Scientist: The site is a helical surface where exposed aromatic and aliphatic side chains lie among charged ones, so a binder has to cover greasy patches without stranding charges. The target is a BTB domain-containing protein from Gigasporaceae, and the binder is a 63-residue minibinder.

Target sequence: MSTKSLPPIQPIPDLQSSSTISNNCHKSNNIPDNYALHYLRSVGHEHFNNKETATVELQLEGFPNDPFYIHREYLVIQSTYFRDLFQNLKQSDLVIIEVPSPETFSDVLEWLYTGNSDKFYDSMTEYNWHEIWENVEFLGLGIEAKTVCMAFYQEVIDV

Starting binder sequence: MRSFRFDGEFSEELLNLDRDSLEALERVYDSFDGSMEEFVEELAAAYRRHGSKRAAIEAMRAR

Structure prediction before any mutation:
């Protein structure tokens, strides 16, 4: 029984027994299941960096005094990097990683929780957009995050 | 810093792609031989030529 106010998200079961299990890899390759991601994002602002509900402390290499308090669900559904990482660290409650841009990581992490592309776009500047792009690429985020970066870059070149 | 001073129709269309268009864009981007910057420049040119995001994505697939 969870003592936190927010229940964990359950994976959407693929219970269509006719061919679902044996043919499970059709078209499920790049963009997360809309139902699960939509639910996570609907409560993401309450969970983002919330020490009371988080199950993992994430530290960036070189920044041990500025931890993030994270929930595996938000990361593994959207990031191939975190999916691989947590597959190897299933029981860890402290994780230390190195990212291309520690200074912009929080903005990417918040987007993973909220899906607020306007806020993510607004966090970009002519001076930091490339660093944000490098984090997006490193984390193996899908095309949704990449299109926000692309939209900002198009604005930059349209001077 | 987001602004509407520039006529950002293409930028706004990118931010509002439906799921099918996002999947199409992803396939084109994943097979594109170049940087993100080069991809955006070519996609914007295709958008100006064809007048829609869907047609621009399709034109990029044909390249």
């Amino acid at each position: 029984m969870s003592t936190k106010s927010l229940p964990p998200i359950q994976p959407i079961p693929d219970l269509q027994s006719s061919s679902t299990i044996s043919n499970n890899c059709h078209k499920s390759n790049n963009i997360p299941d809309n139902y699960a991601l939509h639910y996570l994002r609907s409560v993401g602002h309450e969970h983002f960096n919330n020490k009371e509900t988080a199950t993992v402390e994430l530290q960036l290499e070189g920044f041990p005094n500025d931890p993030f308090y994270i929930h595996r669900e938000y990361l593994v559904i959207q990031s191939t990097y975190f999916r691989d990482l947590f597959q190897n660290l299933k029981q860890s409650d402290l994780v230390i990683i190195e990212v291309p841009s520690p200074e912009t990581f929080s903005d990417v992490l918040e987007w993973l929780y909220t899906g607020n592309s306007d806020k993510f776009y607004d966090s970009m500047t002519e001076y930091n957009w490339h660093e944000i792009w490098e984090n997006v690429e490193f984390l193996g985020l899908g095309i949704e995050a990449k299109t926000v970066c692309m939209a900002f870059y198009q604005e930059v070149i349209d001077v | 810093m987001r602004s509407f001073r520039f006529d950002g129709e293409f930028s706004e269309e990118l931010l509002n792609l439906d799921r099918d268009s996002l999947e199409a864009l992803e396939r084109v981007y994943d097979s594109f031989d170049g940087s993100m910057e080069e991809f955006v420049e070519e996609l914007a040119a295709a958008y100006r030529r064809h007048g829609s995001k869907r047609a621009a994505i399709e034109a990029m697939r044909a390249r």

Colleague: Structures and binding outcomes here are all computed, not measured. Initially, the binder's Leu14, Leu15, Leu22 and Leu25 lie along the target helix running from Ile143 to Glu155, while its Met36 and Val40 meet the target's Met150 and Tyr153. Each candidate edits the binder and is compared with the parent sequence, the best design so far.

Scientist: Take methionine 1 to leucine with tyrosine 29 to methionine. Met1 has no lasting target contact, while Tyr29, in helix 2, rests against the target's Trp133 and Met150. How does predicted affinity change?

Colleague: Predicted affinity falls, so the parent sequence stays. Leu1 remains free. Met29 keeps both partners and adds the target's Ile143 and Lys146, but a flexible chain may fill this space less well than a flat ring.

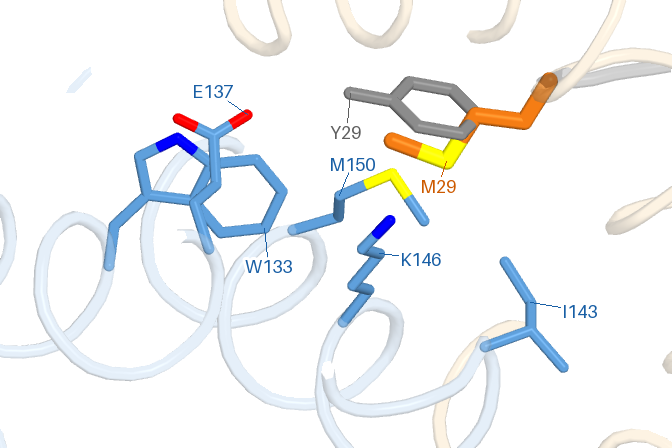
Tyrosine 29 to methionine near the target's Trp133 and Met150, with the old side chain gray, the new one orange and target residues blue. Here and below, any dashes link polar atoms that lie close in one sampled model; some don't hold up in repeat predictions, and the text doesn't count them.

Scientist: Consider aspartate 7 to arginine with glutamate 37 to proline. Asp7 is a loop residue without a steady partner, and Glu37, in helix 3, lies against the target's Trp129 and Tyr153. Is tighter binding predicted?

Colleague: Yes, and this candidate becomes the parent sequence. Arg7 forms a salt bridge with the target's Asp118 and leans on its Tyr121, while Pro37 keeps only Tyr153. The binder's Gly8 gains a backbone hydrogen bond to the target's Glu155, though Ser11 loses its bond to the target's Gln154. A positive charge plausibly suits this acidic patch, but either edit could be responsible.

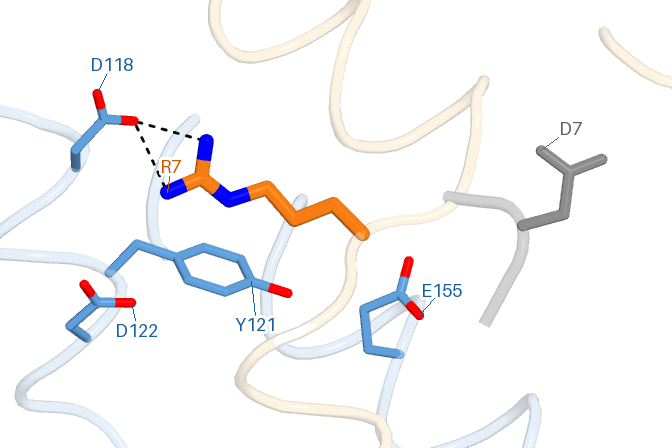
Aspartate 7 to arginine near the target's Asp118, Tyr121 and Asp122, with the old binder laid onto the new pose.

Scientist: What's the verdict on tyrosine 29 to histidine with phenylalanine 39 to methionine? Both rings touch the target's Met150, and Tyr29 also meets its Trp133.

Colleague: Unfavourable, with far weaker predicted binding. Met39 still reaches the target's Met150, but His29 trades both partners for its Ile143 and Lys146. A smaller, more polar ring probably covers the hydrophobic patch poorly, though losing Phe39 may also cost.

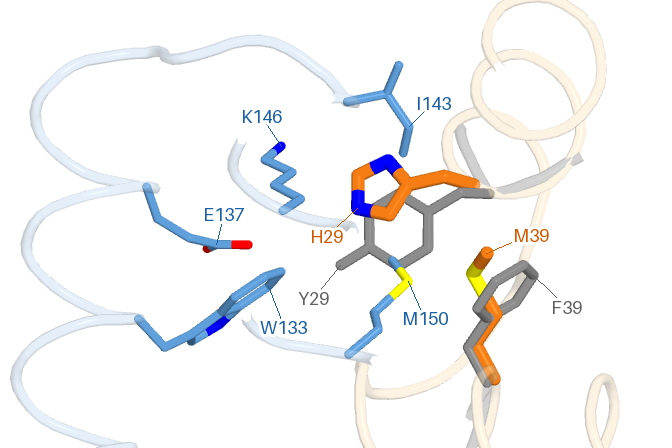
Tyrosine 29 to histidine and phenylalanine 39 to methionine, with the target's Trp133, Ile143 and Met150.

Scientist: What do phenylalanine 4 to proline and serine 11 to alanine do? Phe4, in the opening loop, touches the target's Glu126, Phe152, Glu155 and Val156. Ser11, in helix 1, hydrogen-bonds to the target's Glu155 and Ala151 backbone.

Colleague: Predicted affinity holds steady, so neither edit is kept. Pro4 has no lasting contact, and Ala11 simply sits against the target's Ala151. Apparently the lost contacts contribute little, unless the edits offset each other.

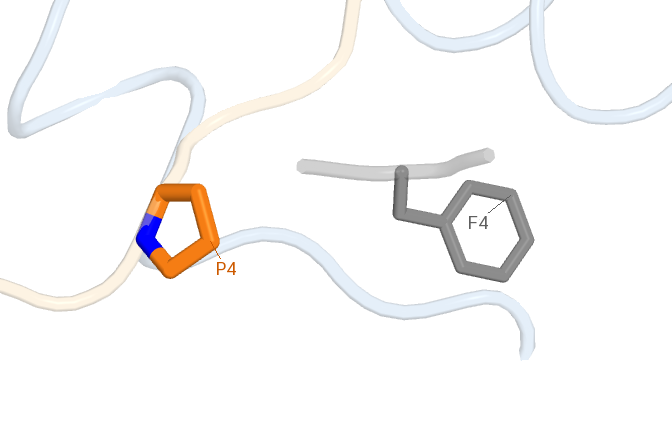
Phenylalanine 4 to proline, with the old binder laid onto the new pose and no target residue close enough to draw.

Scientist: In helix 3, Phe39 touches the target's Met150 and Glu41 hydrogen-bonds to its Tyr153. Does phenylalanine 39 to leucine with glutamate 41 to glutamine tighten binding?

Colleague: No, predicted binding is weaker. Leu39 only grazes the target's Met150, and the binder's Tyr29 slips off that residue too. Gln41 gives up the hydrogen bond and just brushes the target's Asp158. Thinner coverage of Met150 is a plausible cause, though not an isolated one.

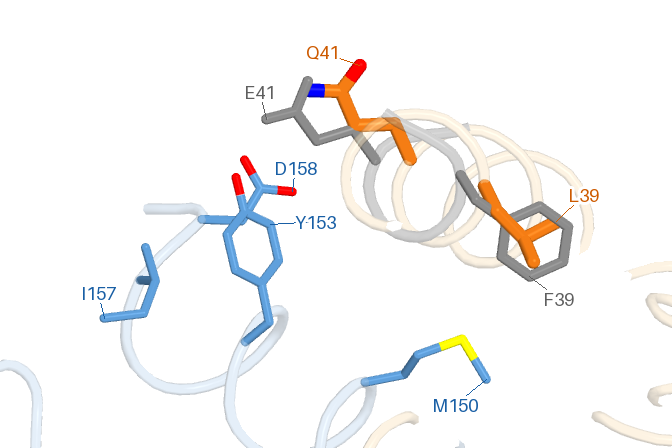
Glutamate 41 to glutamine and phenylalanine 39 to leucine, with the target's Met150, Tyr153 and Asp158.

Scientist: And the verdict on arginine 19 to lysine with valine 40 to alanine? Arg19, in helix 2, skims the target's Ile31 and Asn34. Val40 nestles against its Met150, Tyr153 and Gln154.

Colleague: Unfavourable: modelled binding weakens. Lys19 rests on the target's Asn34. Ala40 still touches the target's Met150 and Tyr153, and its backbone hydrogen-bonds to Gln154, but removing two methyl groups probably loosens the fit.

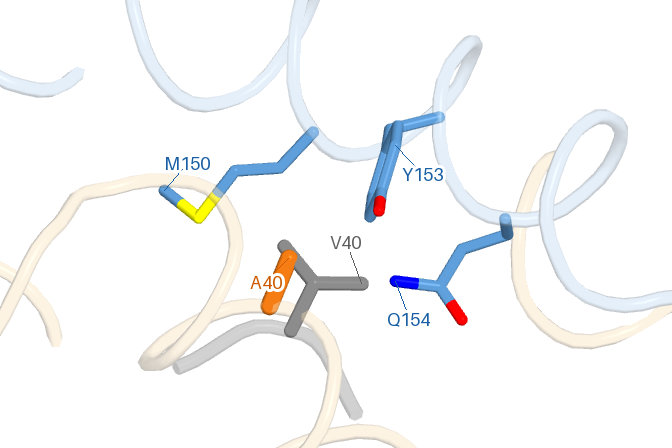
Valine 40 to alanine beside the target's Met150, Tyr153 and Gln154.

Scientist: How does affinity respond to arginine 5 to glutamine with tyrosine 29 to leucine? Arg5, in the loop, brushes the target's Asp122, and Tyr29 covers its Trp133 and Met150.

Colleague: Predicted affinity falls. Gln5 settles against the target's Tyr121 and Asp122, but Leu29 makes only faint contact with its Ile143 and Lys146. Leucine is hydrophobic, yet seems to lack the ring's reach.

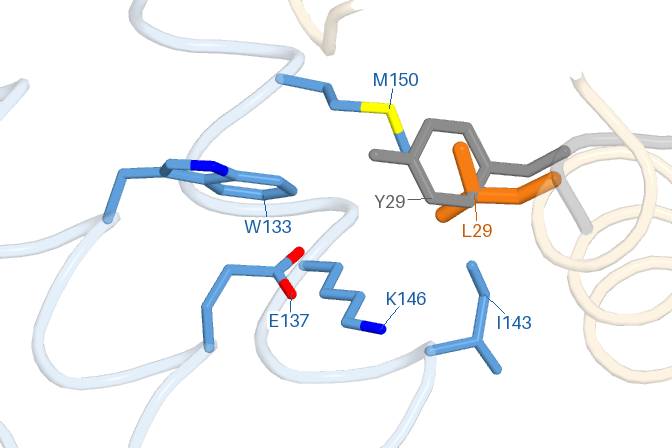
Tyrosine 29 to leucine near the target's Trp133, Ile143, Lys146 and Met150.

Scientist: Does phenylalanine 4 to lysine with glutamate 26 to serine bind more tightly? Phe4 has its patch around the target's Phe152, and Glu26, in helix 2, touches the target's Ile31 and Ile143.

Colleague: No, predicted binding is essentially unchanged. Lys4 only skims the target's Tyr121, Asp122 and Met124, while Ser26 retains its Ile143. Again the Phe4 ring looks dispensable.

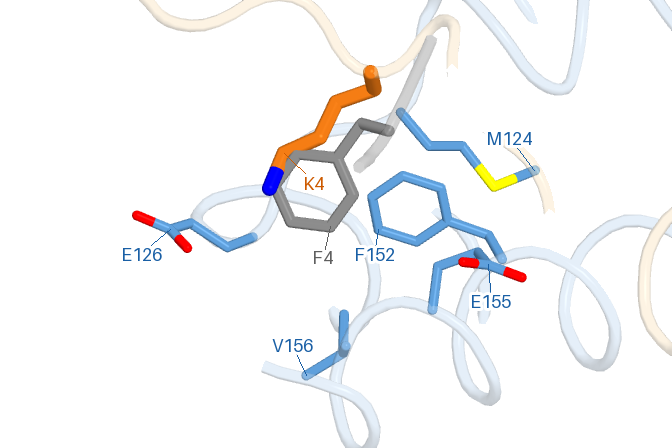
Phenylalanine 4 to lysine near the target's Met124, Glu126 and Phe152.

Scientist: What about glutamate 12 to arginine with arginine 19 to glutamine? Glu12, in helix 1, has no regular partner, and Arg19 lightly contacts the target's Ile31 and Asn34.

Colleague: Neutral in the prediction. Arg12 finds no partner either, and Gln19 grazes the target's Asn34. Both positions seem too peripheral for these charge changes to matter.

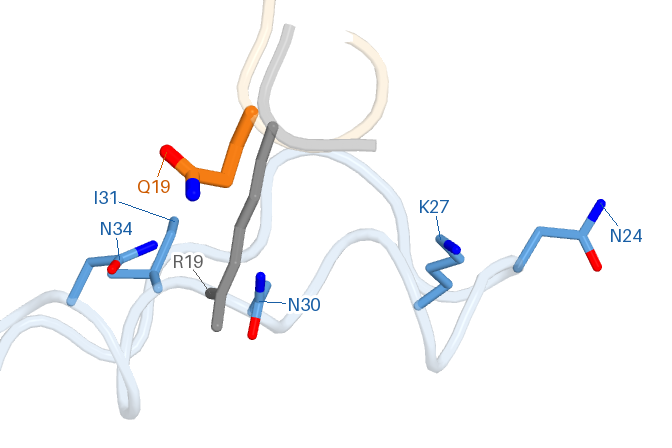
Arginine 19 to glutamine near the target's Ile31 and Asn34.

Scientist: Describe the effect of arginine 5 to tyrosine with tyrosine 29 to aspartate, starting from Arg5 near the target's Asp122 and Tyr29 against its Trp133 and Met150.

Colleague: Predicted affinity falls sharply. Tyr5 makes no stable contact. Asp29 touches the target's Ile143 and forms a salt bridge with its Lys146, but abandons Trp133 and Met150. The ion pair probably cannot repay the lost hydrophobic cover and the cost of stripping water from a carboxylate.

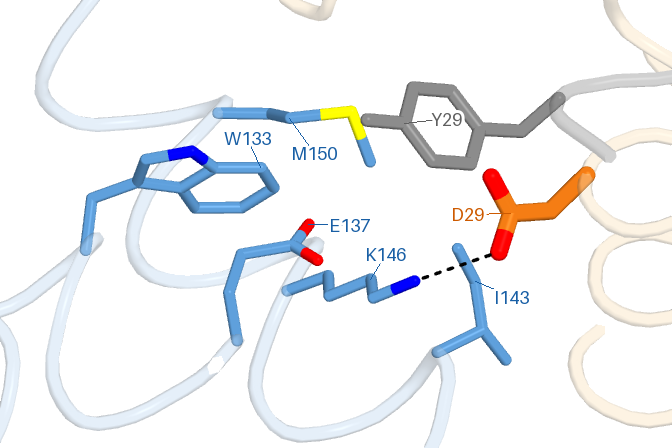
Tyrosine 29 to aspartate among the target's Trp133, Ile143, Lys146 and Met150.

Scientist: Is binding tighter with serine 3 to asparagine and serine 11 to proline? Ser3 is free in the loop, while Ser11 hydrogen-bonds to the target's Ala151 and Glu155.

Colleague: No, the prediction is about the same. Asn3 stays free, and Pro11 fits against the target's Ala151, Gln154 and Glu155 without those bonds. Proline is often tolerated at the start of a helix, which may help here.

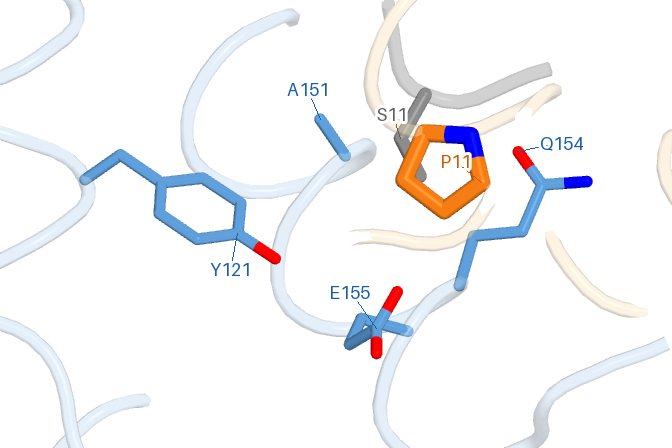
Serine 11 to proline beside the target's Ala151, Gln154 and Glu155.

Scientist: What's the verdict when arginine 19 to lysine accompanies tyrosine 29 to leucine? Arg19 skims the target's Ile31 and Asn34, and Tyr29 meets its Trp133 and Met150.

Colleague: Unfavourable, with weaker predicted binding. The binder shifts its pose and Lys19 forms a salt bridge with the target's Asp33, but Leu29 only brushes its Ile143, Lys146 and Met150. Leucine has now fared poorly alongside two different edits, which points toward the missing ring.

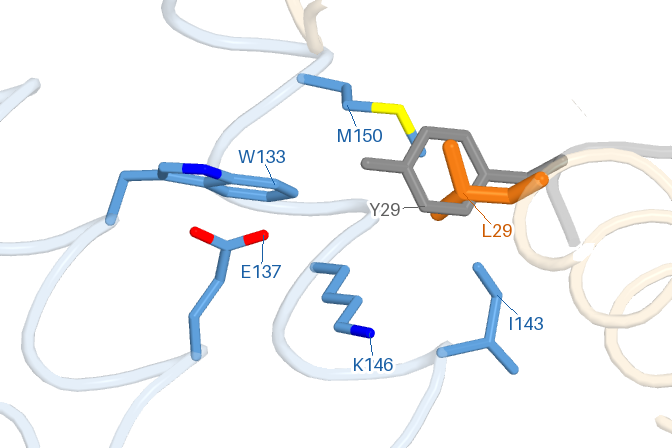
Tyrosine 29 to leucine with the target's Trp133, Ile143, Lys146 and Met150.

Scientist: What happens with serine 11 to alanine and leucine 17 to methionine? Ser11 bonds to the target's Ala151 and Glu155, and Leu17, in the loop after helix 1, grazes its Thr147.

Colleague: Predicted affinity rises, and this becomes the parent sequence. Ala11 lightly touches the target's Ala151, Gln154 and Glu155, and Met17 still only grazes its Thr147. The binder's Phe4 loses contacts, and its Glu41 sits against the target's like-charged Asp158. These contacts don't explain the gain, and neither edit can take the credit alone.

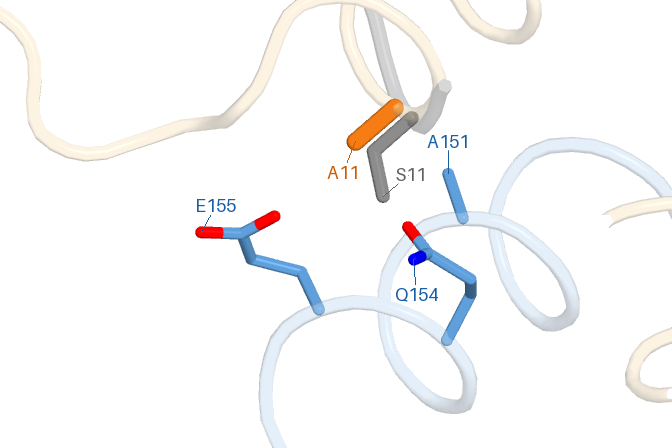
Serine 11 to alanine near the target's Ala151, Gln154 and Glu155.

Scientist: Does phenylalanine 6 to leucine with arginine 19 to glutamate improve on that? Phe6, in the loop, brushes the target's Glu155, and Arg19 now rests on its Asn34.

Colleague: No, modelled binding is essentially unchanged. Leu6 makes the same light contact, and Glu19 adds a hydrogen bond to the target's Asn34. At an exposed edge, such a bond may merely replace one to water.

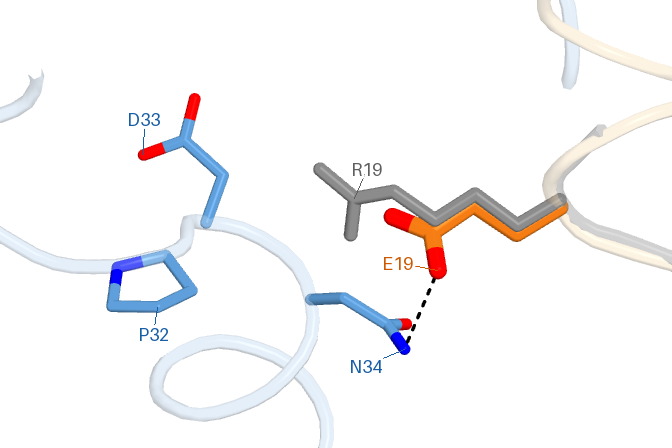
Arginine 19 to glutamate near the target's Asp33 and Asn34.

Scientist: And the verdict on tyrosine 29 to phenylalanine with glutamate 41 to aspartate? In this parent sequence Tyr29 touches the target's Ile143 and Met150, while Glu41 bonds to its Tyr153 and abuts its Asp158.

Colleague: Neutral, with predicted binding unchanged. Phe29 keeps both partners and reaches the target's Trp133, suggesting that the ring matters more than the hydroxyl. Asp41 loses the hydrogen bond and remains near the target's Asp158, at no apparent cost.

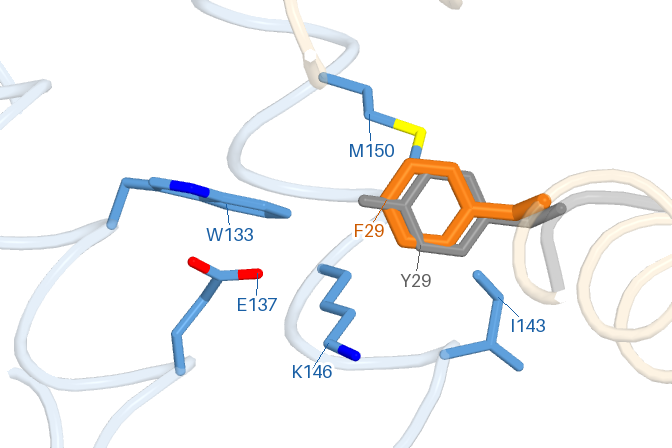
Tyrosine 29 to phenylalanine among the target's Trp133, Ile143 and Met150.

Scientist: What does pairing arginine 19 to glutamate with glutamate 41 to aspartate do? Arg19 contacts the target's Asn34, and Glu41 its Tyr153 and Asp158.

Colleague: Predicted affinity holds steady. Glu19 again bonds to the target's Asn34, and Asp41 again lets go of its Tyr153. Both positions appear tolerant.

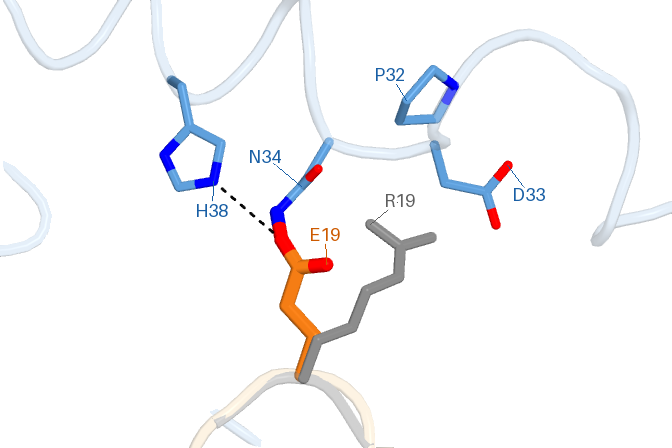
Arginine 19 to glutamate near the target's Asp33, Asn34 and His38.

Scientist: Does glycine 8 to asparagine with phenylalanine 39 to glutamate bind more tightly? Gly8's backbone hydrogen-bonds to the target's Glu155, and Phe39 lies against its Met150.

Colleague: No, predicted binding is far weaker, and the binder cannot be placed reliably, so its new contacts are unknown. A charge replacing Phe39 could disrupt the hydrophobic interface or the binder's own core, and losing glycine could strain the loop.

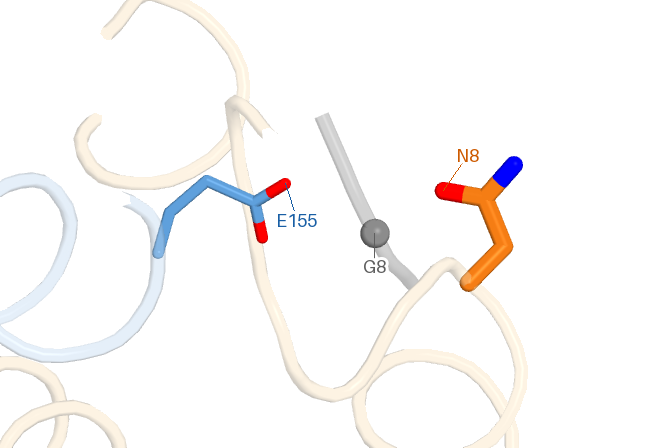
Glycine 8 to asparagine near the target's Glu155, with the variant laid onto the earlier design's pose.

Scientist: What's the verdict on arginine 27 to glutamate with glutamate 41 to lysine? Arg27, in helix 2, skims the target's His26, and Glu41 bonds to its Tyr153 beside Asp158.

Colleague: Neutral in the prediction. Glu27 has no lasting contact. Lys41 replaces a like-charge pairing with a salt bridge to the target's Asp158, but gives up Tyr153, and the binder's Met36 loses the target's Trp129. The bridge may be too exposed to help, or the changes may cancel.

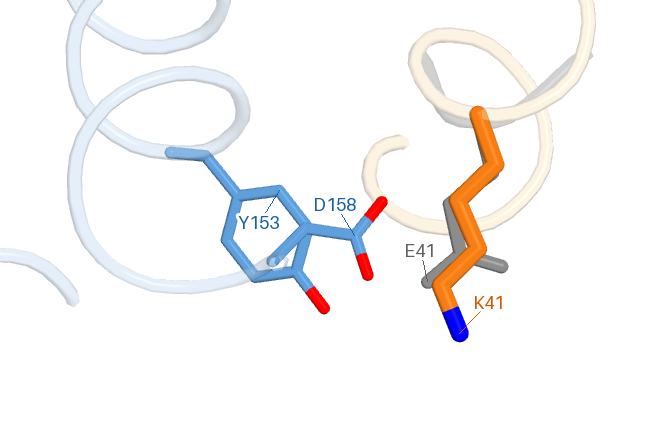
Glutamate 41 to lysine beside the target's Tyr153 and Asp158.

Scientist: How does affinity change with alanine 11 to threonine and aspartate 30 to glutamate? Ala11 lightly touches the target's Ala151, Gln154 and Glu155, while Asp30, in helix 2, has no steady partner.

Colleague: Predicted affinity holds steady. Thr11 touches the target's Tyr121 and hydrogen-bonds to its Gln154 and Glu155. The binder's Glu30 and Glu26 both bond to the target's Asn30, but its Leu14 loses the target's Met150. The added polar bonds seem to bring no net benefit.

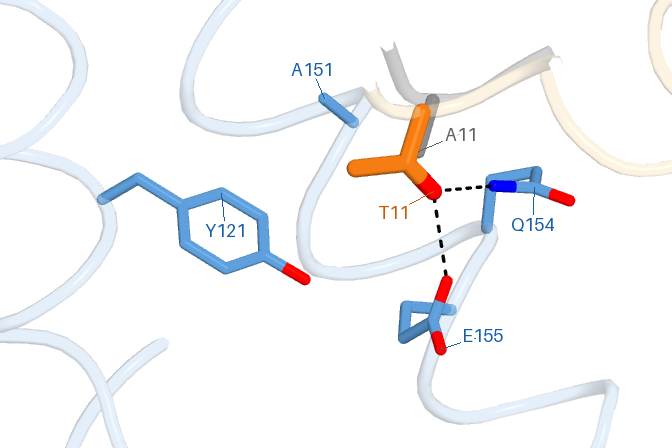
Alanine 11 to threonine among the target's Tyr121, Gln154 and Glu155.

Scientist: Which design is best overall?

Colleague: The one carrying aspartate 7 to arginine, glutamate 37 to proline, serine 11 to alanine and leucine 17 to methionine. It is predicted to bind far better than the start, with a confidently modelled interface.

Final binder sequence: MRSFRFRGEFAEELLNMDRDSLEALERVYDSFDGSMPEFVEELAAAYRRHGSKRAAIEAMRAR

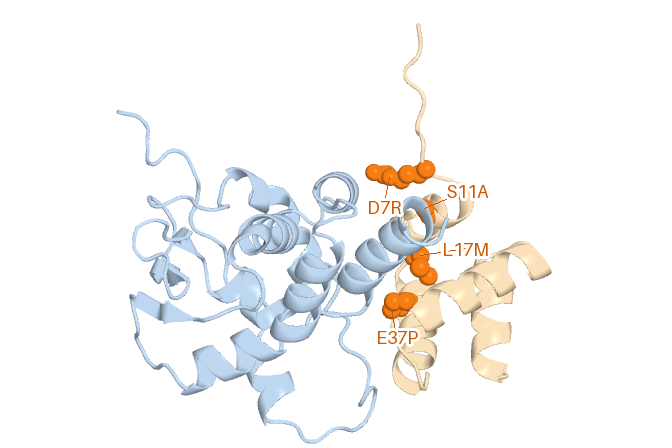
The whole final complex, with the target pale blue, the binder pale orange and side chains that differ from the start as orange spheres.

Scientist: So what does this target want from a binder?

Colleague: The predictions favor hydrophobic cover around the target's Met150. On the binder, that means tyrosine or phenylalanine at 29, and probably phenylalanine at 39 and valine's bulk at 40. The binder's Leu14, Leu15, Leu22, Leu25 and Met36 supply much of the remaining contact, though no edit tests them. Its Arg7 suits the target's Asp118 and Asp122, with Gly8 bonding to the target's Glu155, and Pro37, Ala11 and Met17 belong to the favored combination without being individually established.

Binder positions 4, 11, 19 and 41 look permissive, and extra hydrogen bonds or salt bridges there bring no evident gain. The predictions argue against non-aromatic or strongly polar replacements at 29, shrinking 39 or 40, and above all putting a charge into that hydrophobic cluster.